Replacements in a minibinder against a Flavobacteriales sigma-70 region 2 protein

The target is an RNA polymerase sigma-70 region 2 domain-containing protein from Flavobacteriales.

Target sequence: MKDEELVILLKSKELKNKGFKILIDLYQFKIYWMIRKVVLSHESANDVLQNTYIKIYRNIDKFRQESKLSTWIYRIAYNESIRFLSNESKIKKISIDTVQENYTKKLYADNYFDANKLSVKFHQLLSELTVRQRTIFNMKYFDELKFKEISKILEMNENTIKSIYYDVEKKIKRDINE

Starting binder: SILENVKLKIARRRQLNKDMRAVAGQPPTWEDMSKILALHEVTGLLKLLKEVFGAAGEPEIVAAIEASDAEVAAEDAN

Co-folded model of the target and the binder:
């Protein structure tokens, strides 16, 4: 189903719930994947995902179609993920340095983490990045989003995003074999 | 060796793809969502390693990854 057709369903009073079920079926893995790379635990990602769906359902009438539906959905998911991290930081009084330590601990606690030397090194390099740098790298490299889409999701200047991405990519490619 | 570590990543991708095919057409469980994440991560890592070792002139590593890519593509076509 094309996104334009889905938006028509989502804005219909009679068909909104049907449209929302279709949206979940199309986007659930992509939304979860994006959230999980930011919040880094399954339980936290599930909570953020539920909040993201609530925000989509409540705000789809305000979607003006000035961007792709996917871009709009990812912006909500990203904002909810950052809101979660901000609330967690306040409650636990976590510093920036502690966020880096929490990244590694959460990663190793995952039952499906591969303890292979290359995987450990790759995630060590990711842990040295800020949340912003890591998010940009993941969106461009793994999610294959265009820089213009990332600019709209993160509400950042496109050239700034390009600069950050290529600096991060260069660092990772240089250091992965060390 | 680096080649041995790459081969372990290839074997892990093969197993994750097998697991995902075994549950295809069913609603994903919580465990399946973690395996999907692991599959995305290993796929992206192997792509990164192919680029790095291609630039470094390591043809044996690149060939191993390319053979695995072709195996996955053939299995998806069926």
């Amino acid at each position: 189903m094309k996104d334009e057709e889905l938006v028509i369903l989502l804005k219909s009073k009679e068909l909104k719930n049907k449209g929302f079920k279709i949206l979940i079926d199309l986007y659930q893995f992509k939304i979860y994947w994006m959230i999980r790379k930011v919040v880094l635990s399954h339980e936290s990602a599930n909570d953020v995902l539920q909040n993201t769906y609530i925000k989509i359902y409540r705000n789809i009438d305000k979607f003006r179609q000035e961007s792709k539906l996917s871009t709009w959905i990812y912006r909500i998911a990203y904002n909810e993920s950052i809101r979660f991290l901000s609330n967690e930081s306040k409650i636990k009084k976590i510093s920036i340095d502690t966020v880096q330590e929490n990244y590694t601990k959460k990663l190793y606690a995952d039952n499906y983490f591969d303890a292979n030397k290359l995987s450990v090194k790759f995630h060590q390099l990711l842990s040295e990045l800020t949340v912003r740098q890591r998010t940009i790298f993941n969106m461009k490299y793994f999610d294959e989003l265009k820089f213009k889409e990332i600019s709209k999701i993160l509400e950042m200047n496109e050239n700034t995003i390009k600069s950050i991405y290529y600096d991060v990519e260069k660092k990772i490619k240089r250091d992965i074999n060390e | 060796s680096i080649l041995e570590n790459v081969k372990l990543k290839i074997a892990r991708r093969r197993q994750l793809n097998k697991d995902m095919r075994a549950v295809a057409g069913q609603p994903p469980t919580w465990e399946d969502m973690s395996k999907i994440l692991a599959l995305h991560e290993v796929t992206g890592l192997l792509k990164l390693l192919k680029e790095v070792f291609g630039a470094a002139g390591e043809p044996e590593i690149v060939a191993a990854i390319e053979a695995s890519d072709a195996e996955v593509a053939a299995e998806d076509a069926n």

Every structure and every effect on binding described here is computed, not measured.

1. The first variant changes binder Leu48 to Gly. The leucine, in helix 2, rests against target Phe122, Tyr141 and Lys173, and its backbone hydrogen-bonds to Tyr141. In the prediction, the change seems to hurt badly, so the starting design remains the running best. No reliable binding pose emerges, probably because glycine both removes a hydrophobic anchor and loosens the helix.

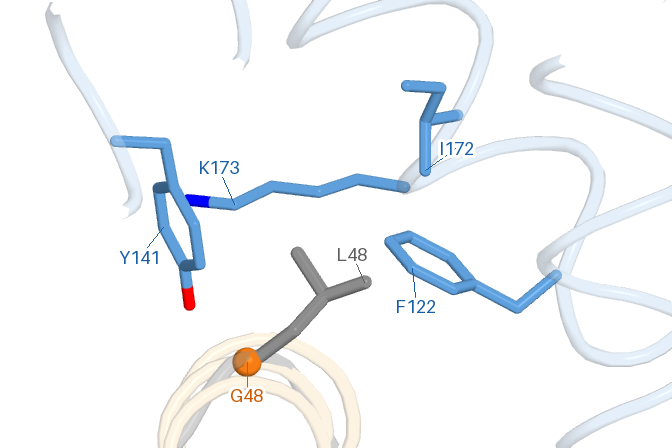
Binder Leu48 to Gly, overlaid on the earlier pose near target Phe122, Tyr141 and Lys173, with the old side chain gray, the new residue orange and the target blue. Dashes in these pictures mark polar contacts in a single prediction; the discussion ignores those that don't recur across predictions.

2. This variant combines binder Ile36 to Val with Leu48 to Tyr. Ile36, also in helix 2, touches target Phe29, while Leu48 lies among target Phe122, Tyr141 and Lys173. With both replacements, the binder is predicted to rank far below the running best. It cannot be placed with confidence. Tyrosine may be too bulky for the leucine's site, but the valine could share the blame.

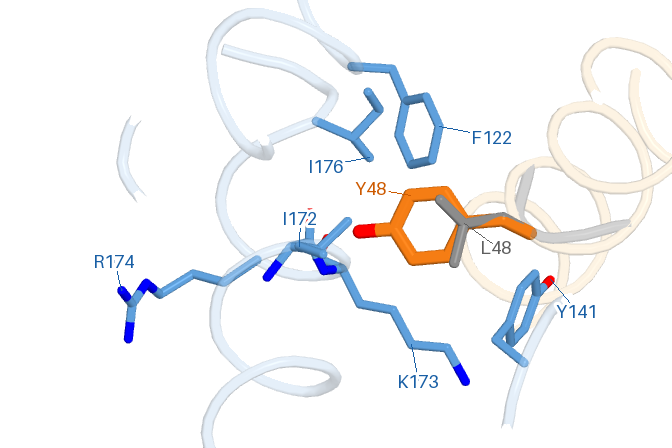
Binder Leu48 to Tyr, overlaid on the earlier pose near target Phe122, Tyr141, Ile172 and Lys173.

3. Binder Glu51 to Ser replaces a helix 2 residue that forms a salt bridge with target Lys173 but sits near the like charge of target Glu169. Introducing serine leaves predicted affinity about unchanged, and it is not kept. Ser51 hydrogen-bonds to Lys173, and binder Leu48 gains contact with target Ile172. Losing an attraction and a repulsion together may roughly cancel out.

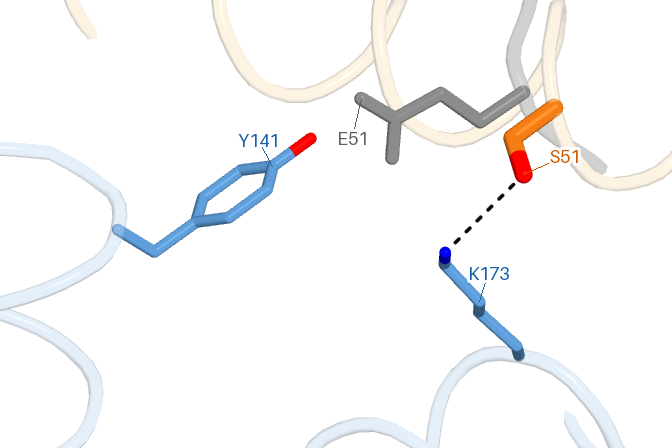
Binder Glu51 to Ser, beside target Tyr141 and Lys173.

4. Binder Ser34 to Trp comes with Phe53 to Leu, both in helix 2. The serine touches target Tyr112, and the phenylalanine target Asn177. It would seem that the pair leaves computed affinity much lower, and neither is kept. The modelled complex is too uncertain to read. Tryptophan could crowd Tyr112, or leucine could fail to replace the ring's packing.

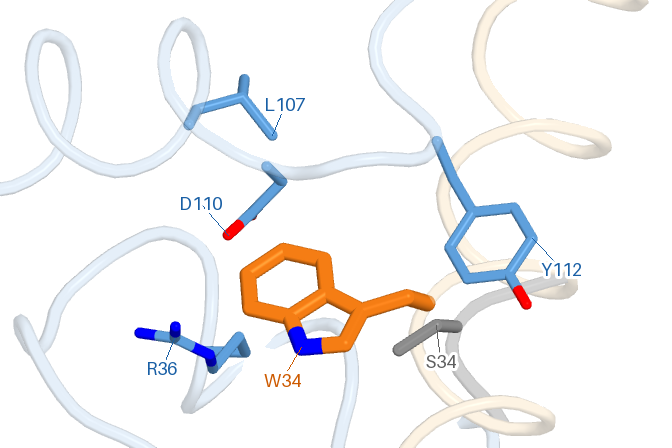
Binder Ser34 to Trp, with target Arg36, Leu107, Asp110 and Tyr112.

5. Next are binder Arg12 to Glu and Glu41 to Ala. Arg12, in helix 1, forms a salt bridge with target Asp114 and a hydrogen bond to the backbone of target Tyr112. Glu41, in helix 2, only grazes target His123 and Phe142. Basically, the pair pushes predicted binding downward, and it is dropped. Glu12 loses the arginine's bonds and puts a negative charge beside Asp114, while Ala41 just brushes Phe142. The charge reversal is the likelier cause, though it is not tested alone.

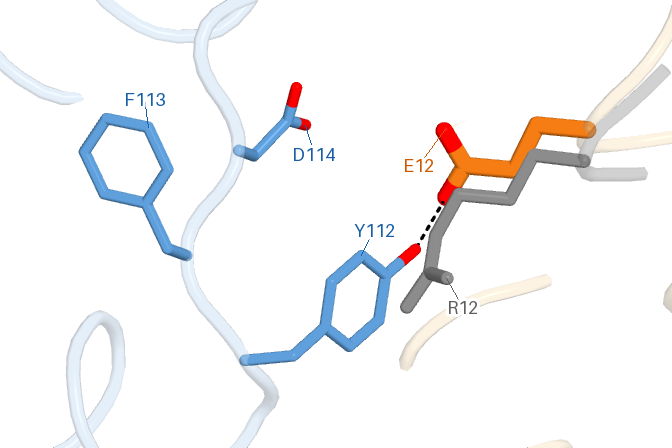
Binder Arg12 to Glu, next to target Tyr112, Phe113 and Asp114.

6. Binder Leu49 to Phe and Val52 to Leu enlarge two side chains in helix 2. Leu49 meets target Leu118 and Ile176, and Val52 meets target Lys173 and Ile176. The change seems to hurt modelled binding, so the running best stands. Phe49 keeps Leu118 and Leu52 keeps Lys173, but both lose Ile176, which suggests that fit matters more here than hydrophobic bulk.

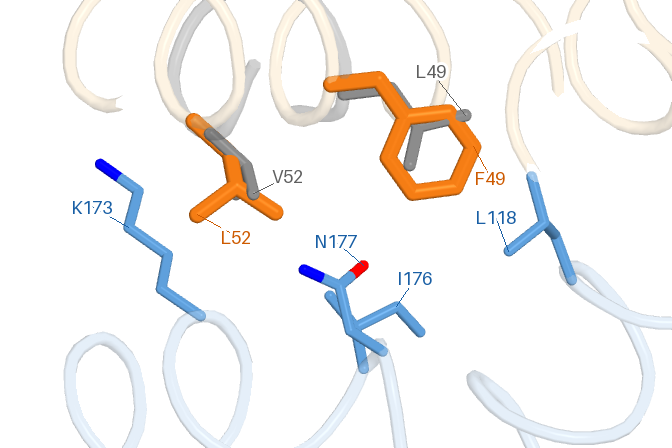
Binder Leu49 to Phe and Val52 to Leu, with target Leu118, Lys173, Ile176 and Asn177.

7. Binder Asn5 to Ser shortens a helix 1 residue that touches target Leu118 and hydrogen-bonds to target Asn116 through side chain and backbone. With serine, the binder is expected to rank alongside the running best, which stays. The backbone bond and the Leu118 contact survive, so the lost side-chain bond appears dispensable.

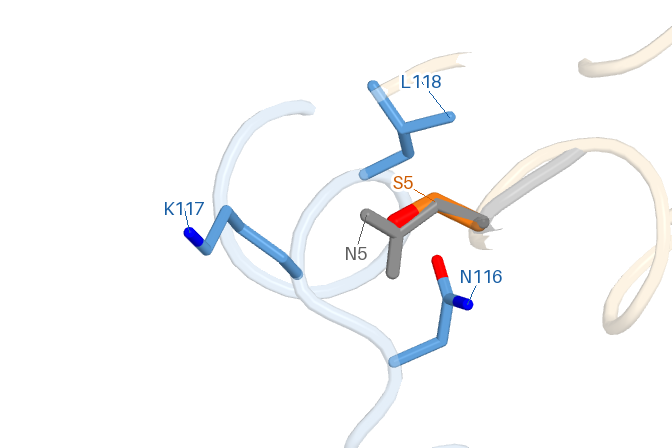
Binder Asn5 to Ser, near target Asn116, Lys117 and Leu118.

8. This variant pairs binder Leu49 to Gly with Phe53 to Leu. Leu49 lies against target Leu118 and Ile176, and Phe53 against target Asn177. Introducing the pair sharply decreases predicted affinity, and it is discarded. No dependable pose is found. Glycine plausibly leaves a hole in the hydrophobic packing, but Leu53 is also present in variant 4 and may contribute in both.

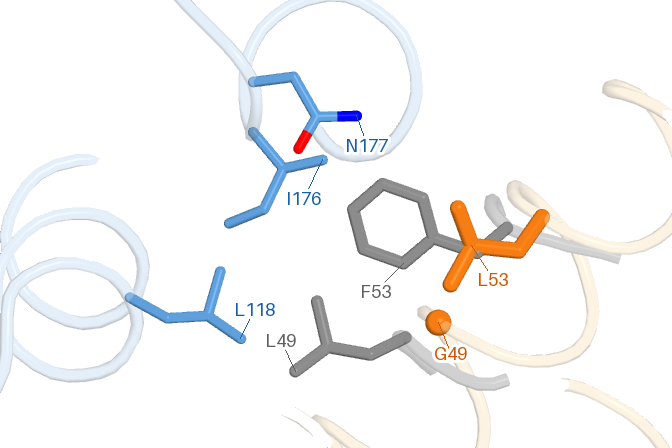
Binder Leu49 to Gly and Phe53 to Leu, with target Leu118, Ile176 and Asn177.

9. Binder Ile36 to Ser puts a small polar residue where the isoleucine touches target Phe29. It would seem that this leaves predicted affinity much higher, and the variant becomes the running best. Ser36 still touches Phe29 and now also sits against target Trp33, hydrogen-bonding to it through side chain and backbone. Elsewhere, binder Met20 reaches Phe29, binder Pro28 meets target Gln28, and binder Ser34 bonds to target His42. The smaller side chain probably lets the binder settle closer while giving Trp33 a polar partner.

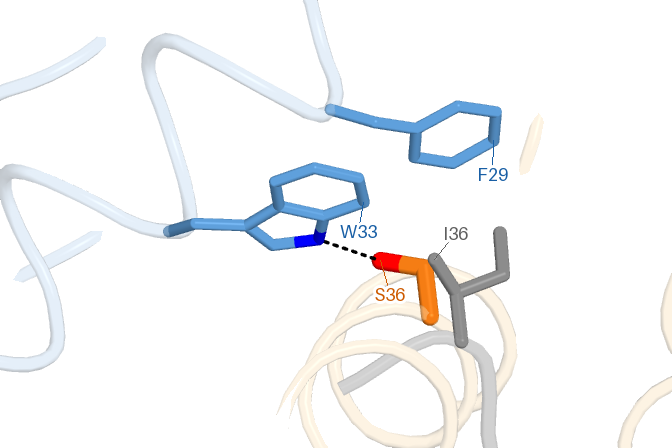
Binder Ile36 to Ser, beside target Phe29 and Trp33.

10. With Ser36 in place, binder Leu8 to Glu accompanies Leu37 to Tyr. Leu8, in helix 1, hardly reaches target Asn116, while Leu37, in helix 2, leans on target Trp33 and Arg36. The pair pushes predicted binding upward, and both replacements enter the running best. Glu8 hydrogen-bonds to Asn116, and Tyr37 spreads across target Tyr32, Trp33, Arg36 and Lys37. Binder Glu41 gains a bond to target His123, though binder Ser34 loses its bond to target His42. The benefit could come from the new polar contacts, the broad ring, or both.

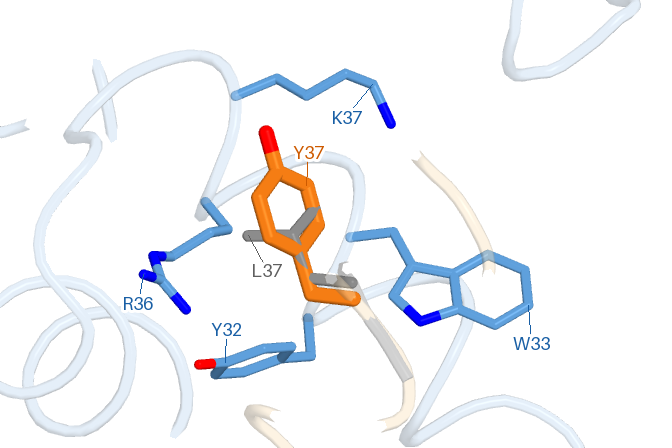
Binder Leu37 to Tyr, with target Tyr32, Trp33, Arg36 and Lys37.

11. Binder Trp30 to Ser removes a large ring, early in helix 2, that rests on target His42. The change seems to do almost nothing to computed binding, and Trp30 stays. Ser30 hydrogen-bonds to target His42 and Asn46, so polar contacts may make up for the lost packing.

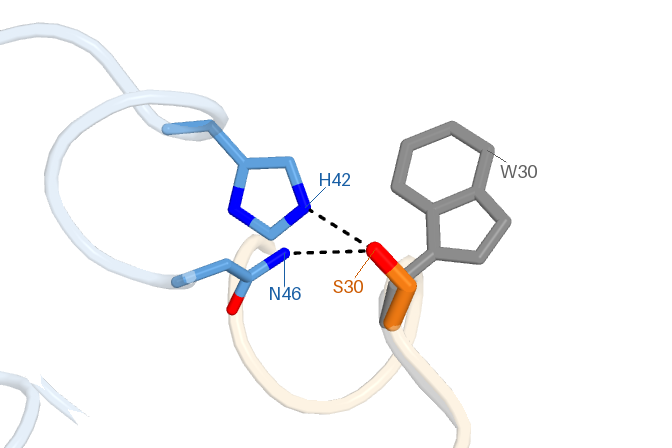
Binder Trp30 to Ser, near target His42 and Asn46.

12. Binder Lys47 to Glu and Phe53 to Asp add acidic groups to helix 2. Lys47 lies along target Tyr141 and forms a salt bridge with target Glu144, while Phe53 touches target Asn177. With these replacements, the binder likely ranks far below the running best in predicted binding, and both are dropped. There is no trustworthy pose to inspect. Repulsion from Glu144 and the exchange of a hydrophobic ring for a charge are both possible causes.

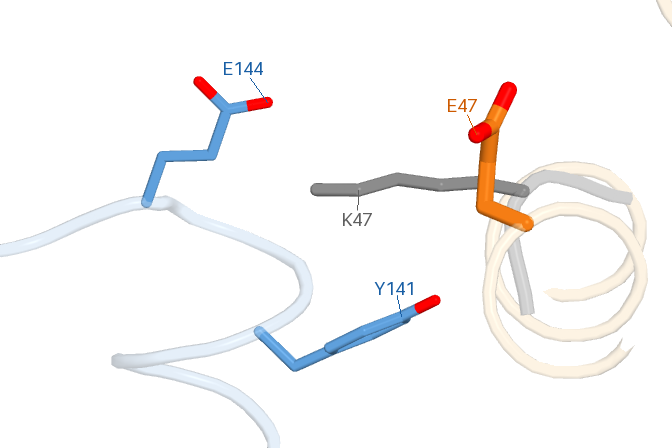
Binder Lys47 to Glu, beside target Tyr141 and Glu144.

13. This variant joins binder Lys9 to Leu with Tyr37 to Ala. Lys9, in helix 1, pairs with the charge of target Asp114, touches target Asn116 and hydrogen-bonds to target Ser119. Tyr37 covers target Tyr32, Trp33, Arg36 and Lys37. Introducing both leaves expected affinity about the same, and neither is kept. Leu9 lies against target Asn116 and Leu118, while Ala37 retains only Tyr32. Either new packing offsets the losses, or the lysine and tyrosine matter less than their contacts suggest.

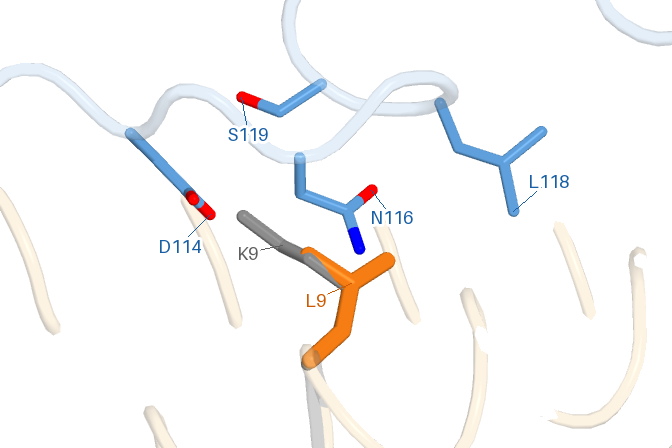
Binder Lys9 to Leu, with target Asp114, Asn116, Leu118 and Ser119.

14. Binder Asn5 to Gln lengthens the amide side chain that bonds to target Asn116 and touches target Leu118. It would seem that glutamine leaves modelled affinity where it was, so Asn5 remains. Gln5 keeps those contacts and also reaches target Lys117, hydrogen-bonding to its backbone. The extra bond may do little more than replace one with water.

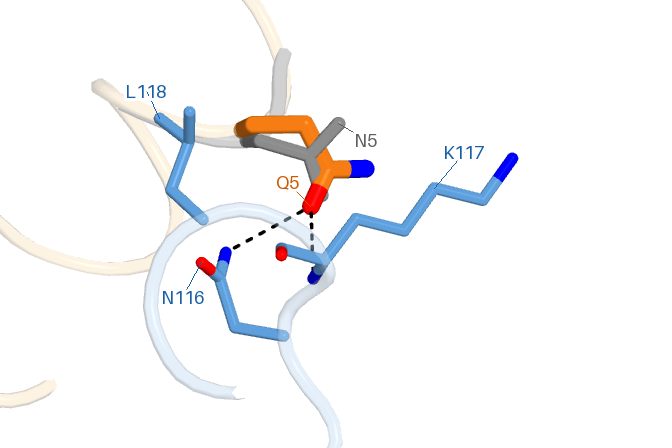
Binder Asn5 to Gln, near target Asn116, Lys117 and Leu118.

15. Binder Glu31 to Lys is paired with Tyr37 to Phe. Glu31, in helix 2, only skims target Tyr112, while Tyr37 spans target Tyr32, Trp33, Arg36 and Lys37. Basically, the pair moves predicted binding nowhere, and the running best holds. Phe37 keeps the tyrosine's partners and adds target Leu107, and Lys31 remains marginal. Neither the hydroxyl at position 37 nor the charge at position 31 appears important.

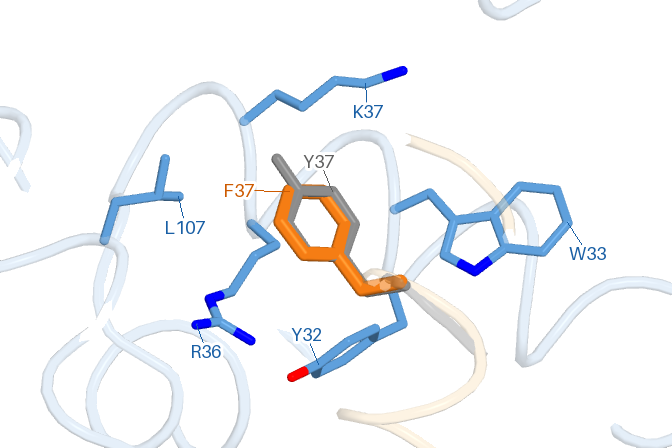
Binder Tyr37 to Phe, with target Tyr32, Trp33, Arg36, Lys37 and Leu107.

16. Binder Lys47 to Glu returns, now with Glu51 to His. Both old residues touch target Tyr141. Lys47 pairs with target Glu144, and Glu51 pairs with target Lys173 while lying near target Glu169. The change seems to make little difference to predicted binding and is not adopted. Glu47 scarcely reaches Tyr141, and His51 has no stable target partner. These salt bridges therefore look expendable, which points toward Phe53 to Asp as the main problem in variant 12.

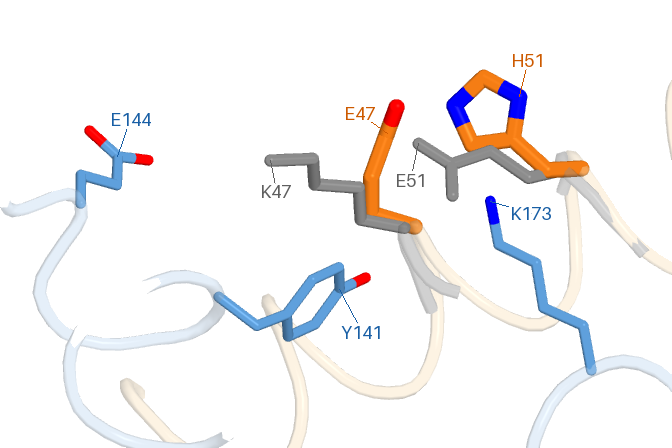
Binder Lys47 to Glu and Glu51 to His, with target Tyr141, Glu144 and Lys173.

17. Binder Tyr37 to Asp puts a short acid in place of the ring lying over target Tyr32, Trp33, Arg36 and Lys37. With aspartate, the binder is predicted to rank far below the running best, so Tyr37 stays. No convincing pose remains. Since alanine is tolerated in variant 13, losing the ring is unlikely to be the whole explanation. Burying a carboxylate beside the target's aromatic rings probably costs more than the nearby positive charges repay.

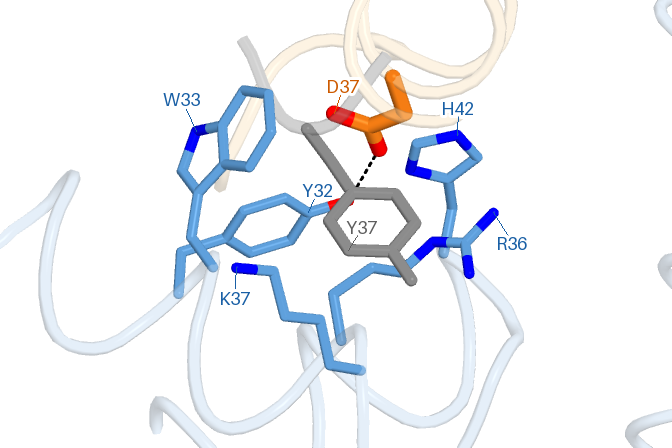
Binder Tyr37 to Asp, with target Tyr32, Trp33, Arg36, Lys37 and His42.

The best design overall is variant 10, which carries Leu8 to Glu, Ile36 to Ser and Leu37 to Tyr. Its predicted binding is far better than that of the starting design, and its modelled interface is confident.

Final binder: SILENVKEKIARRRQLNKDMRAVAGQPPTWEDMSKSYALHEVTGLLKLLKEVFGAAGEPEIVAAIEASDAEVAAEDAN

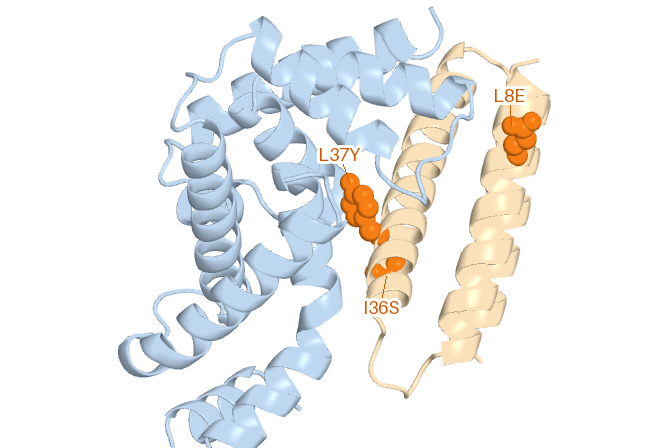
The whole final complex, with the target pale blue, the binder pale orange and the side chains that differ from the start as orange spheres.

Against target Phe29 and Trp33, the predictions favor a small, hydrogen-bonding serine at binder position 36, the only replacement to bring a large gain by itself. At binder position 37 they favor an uncharged side chain. Tyrosine and phenylalanine both cover the surface around target Tyr32 and Trp33, and alanine is tolerated alongside Leu9, but aspartate is to be avoided.

Farther along helix 2, the predictions favor keeping binder Leu48, Leu49, Val52 and Phe53 as a fitted hydrophobic group facing target Leu118, Phe122, Tyr141, Lys173, Ile176 and Asn177. Every variant that shrinks, enlarges or charges this group fares worse, although only Leu48 is tested alone. In helix 1, they favor a positive Arg12 opposite target Asp114, with no acid at that position, and possibly a polar Glu8 beside target Asn116. Both inferences rest on paired replacements. Binder positions 5, 9, 30, 31, 47 and 51 appear more forgiving, since each can trade contacts or charge with little change in predicted binding.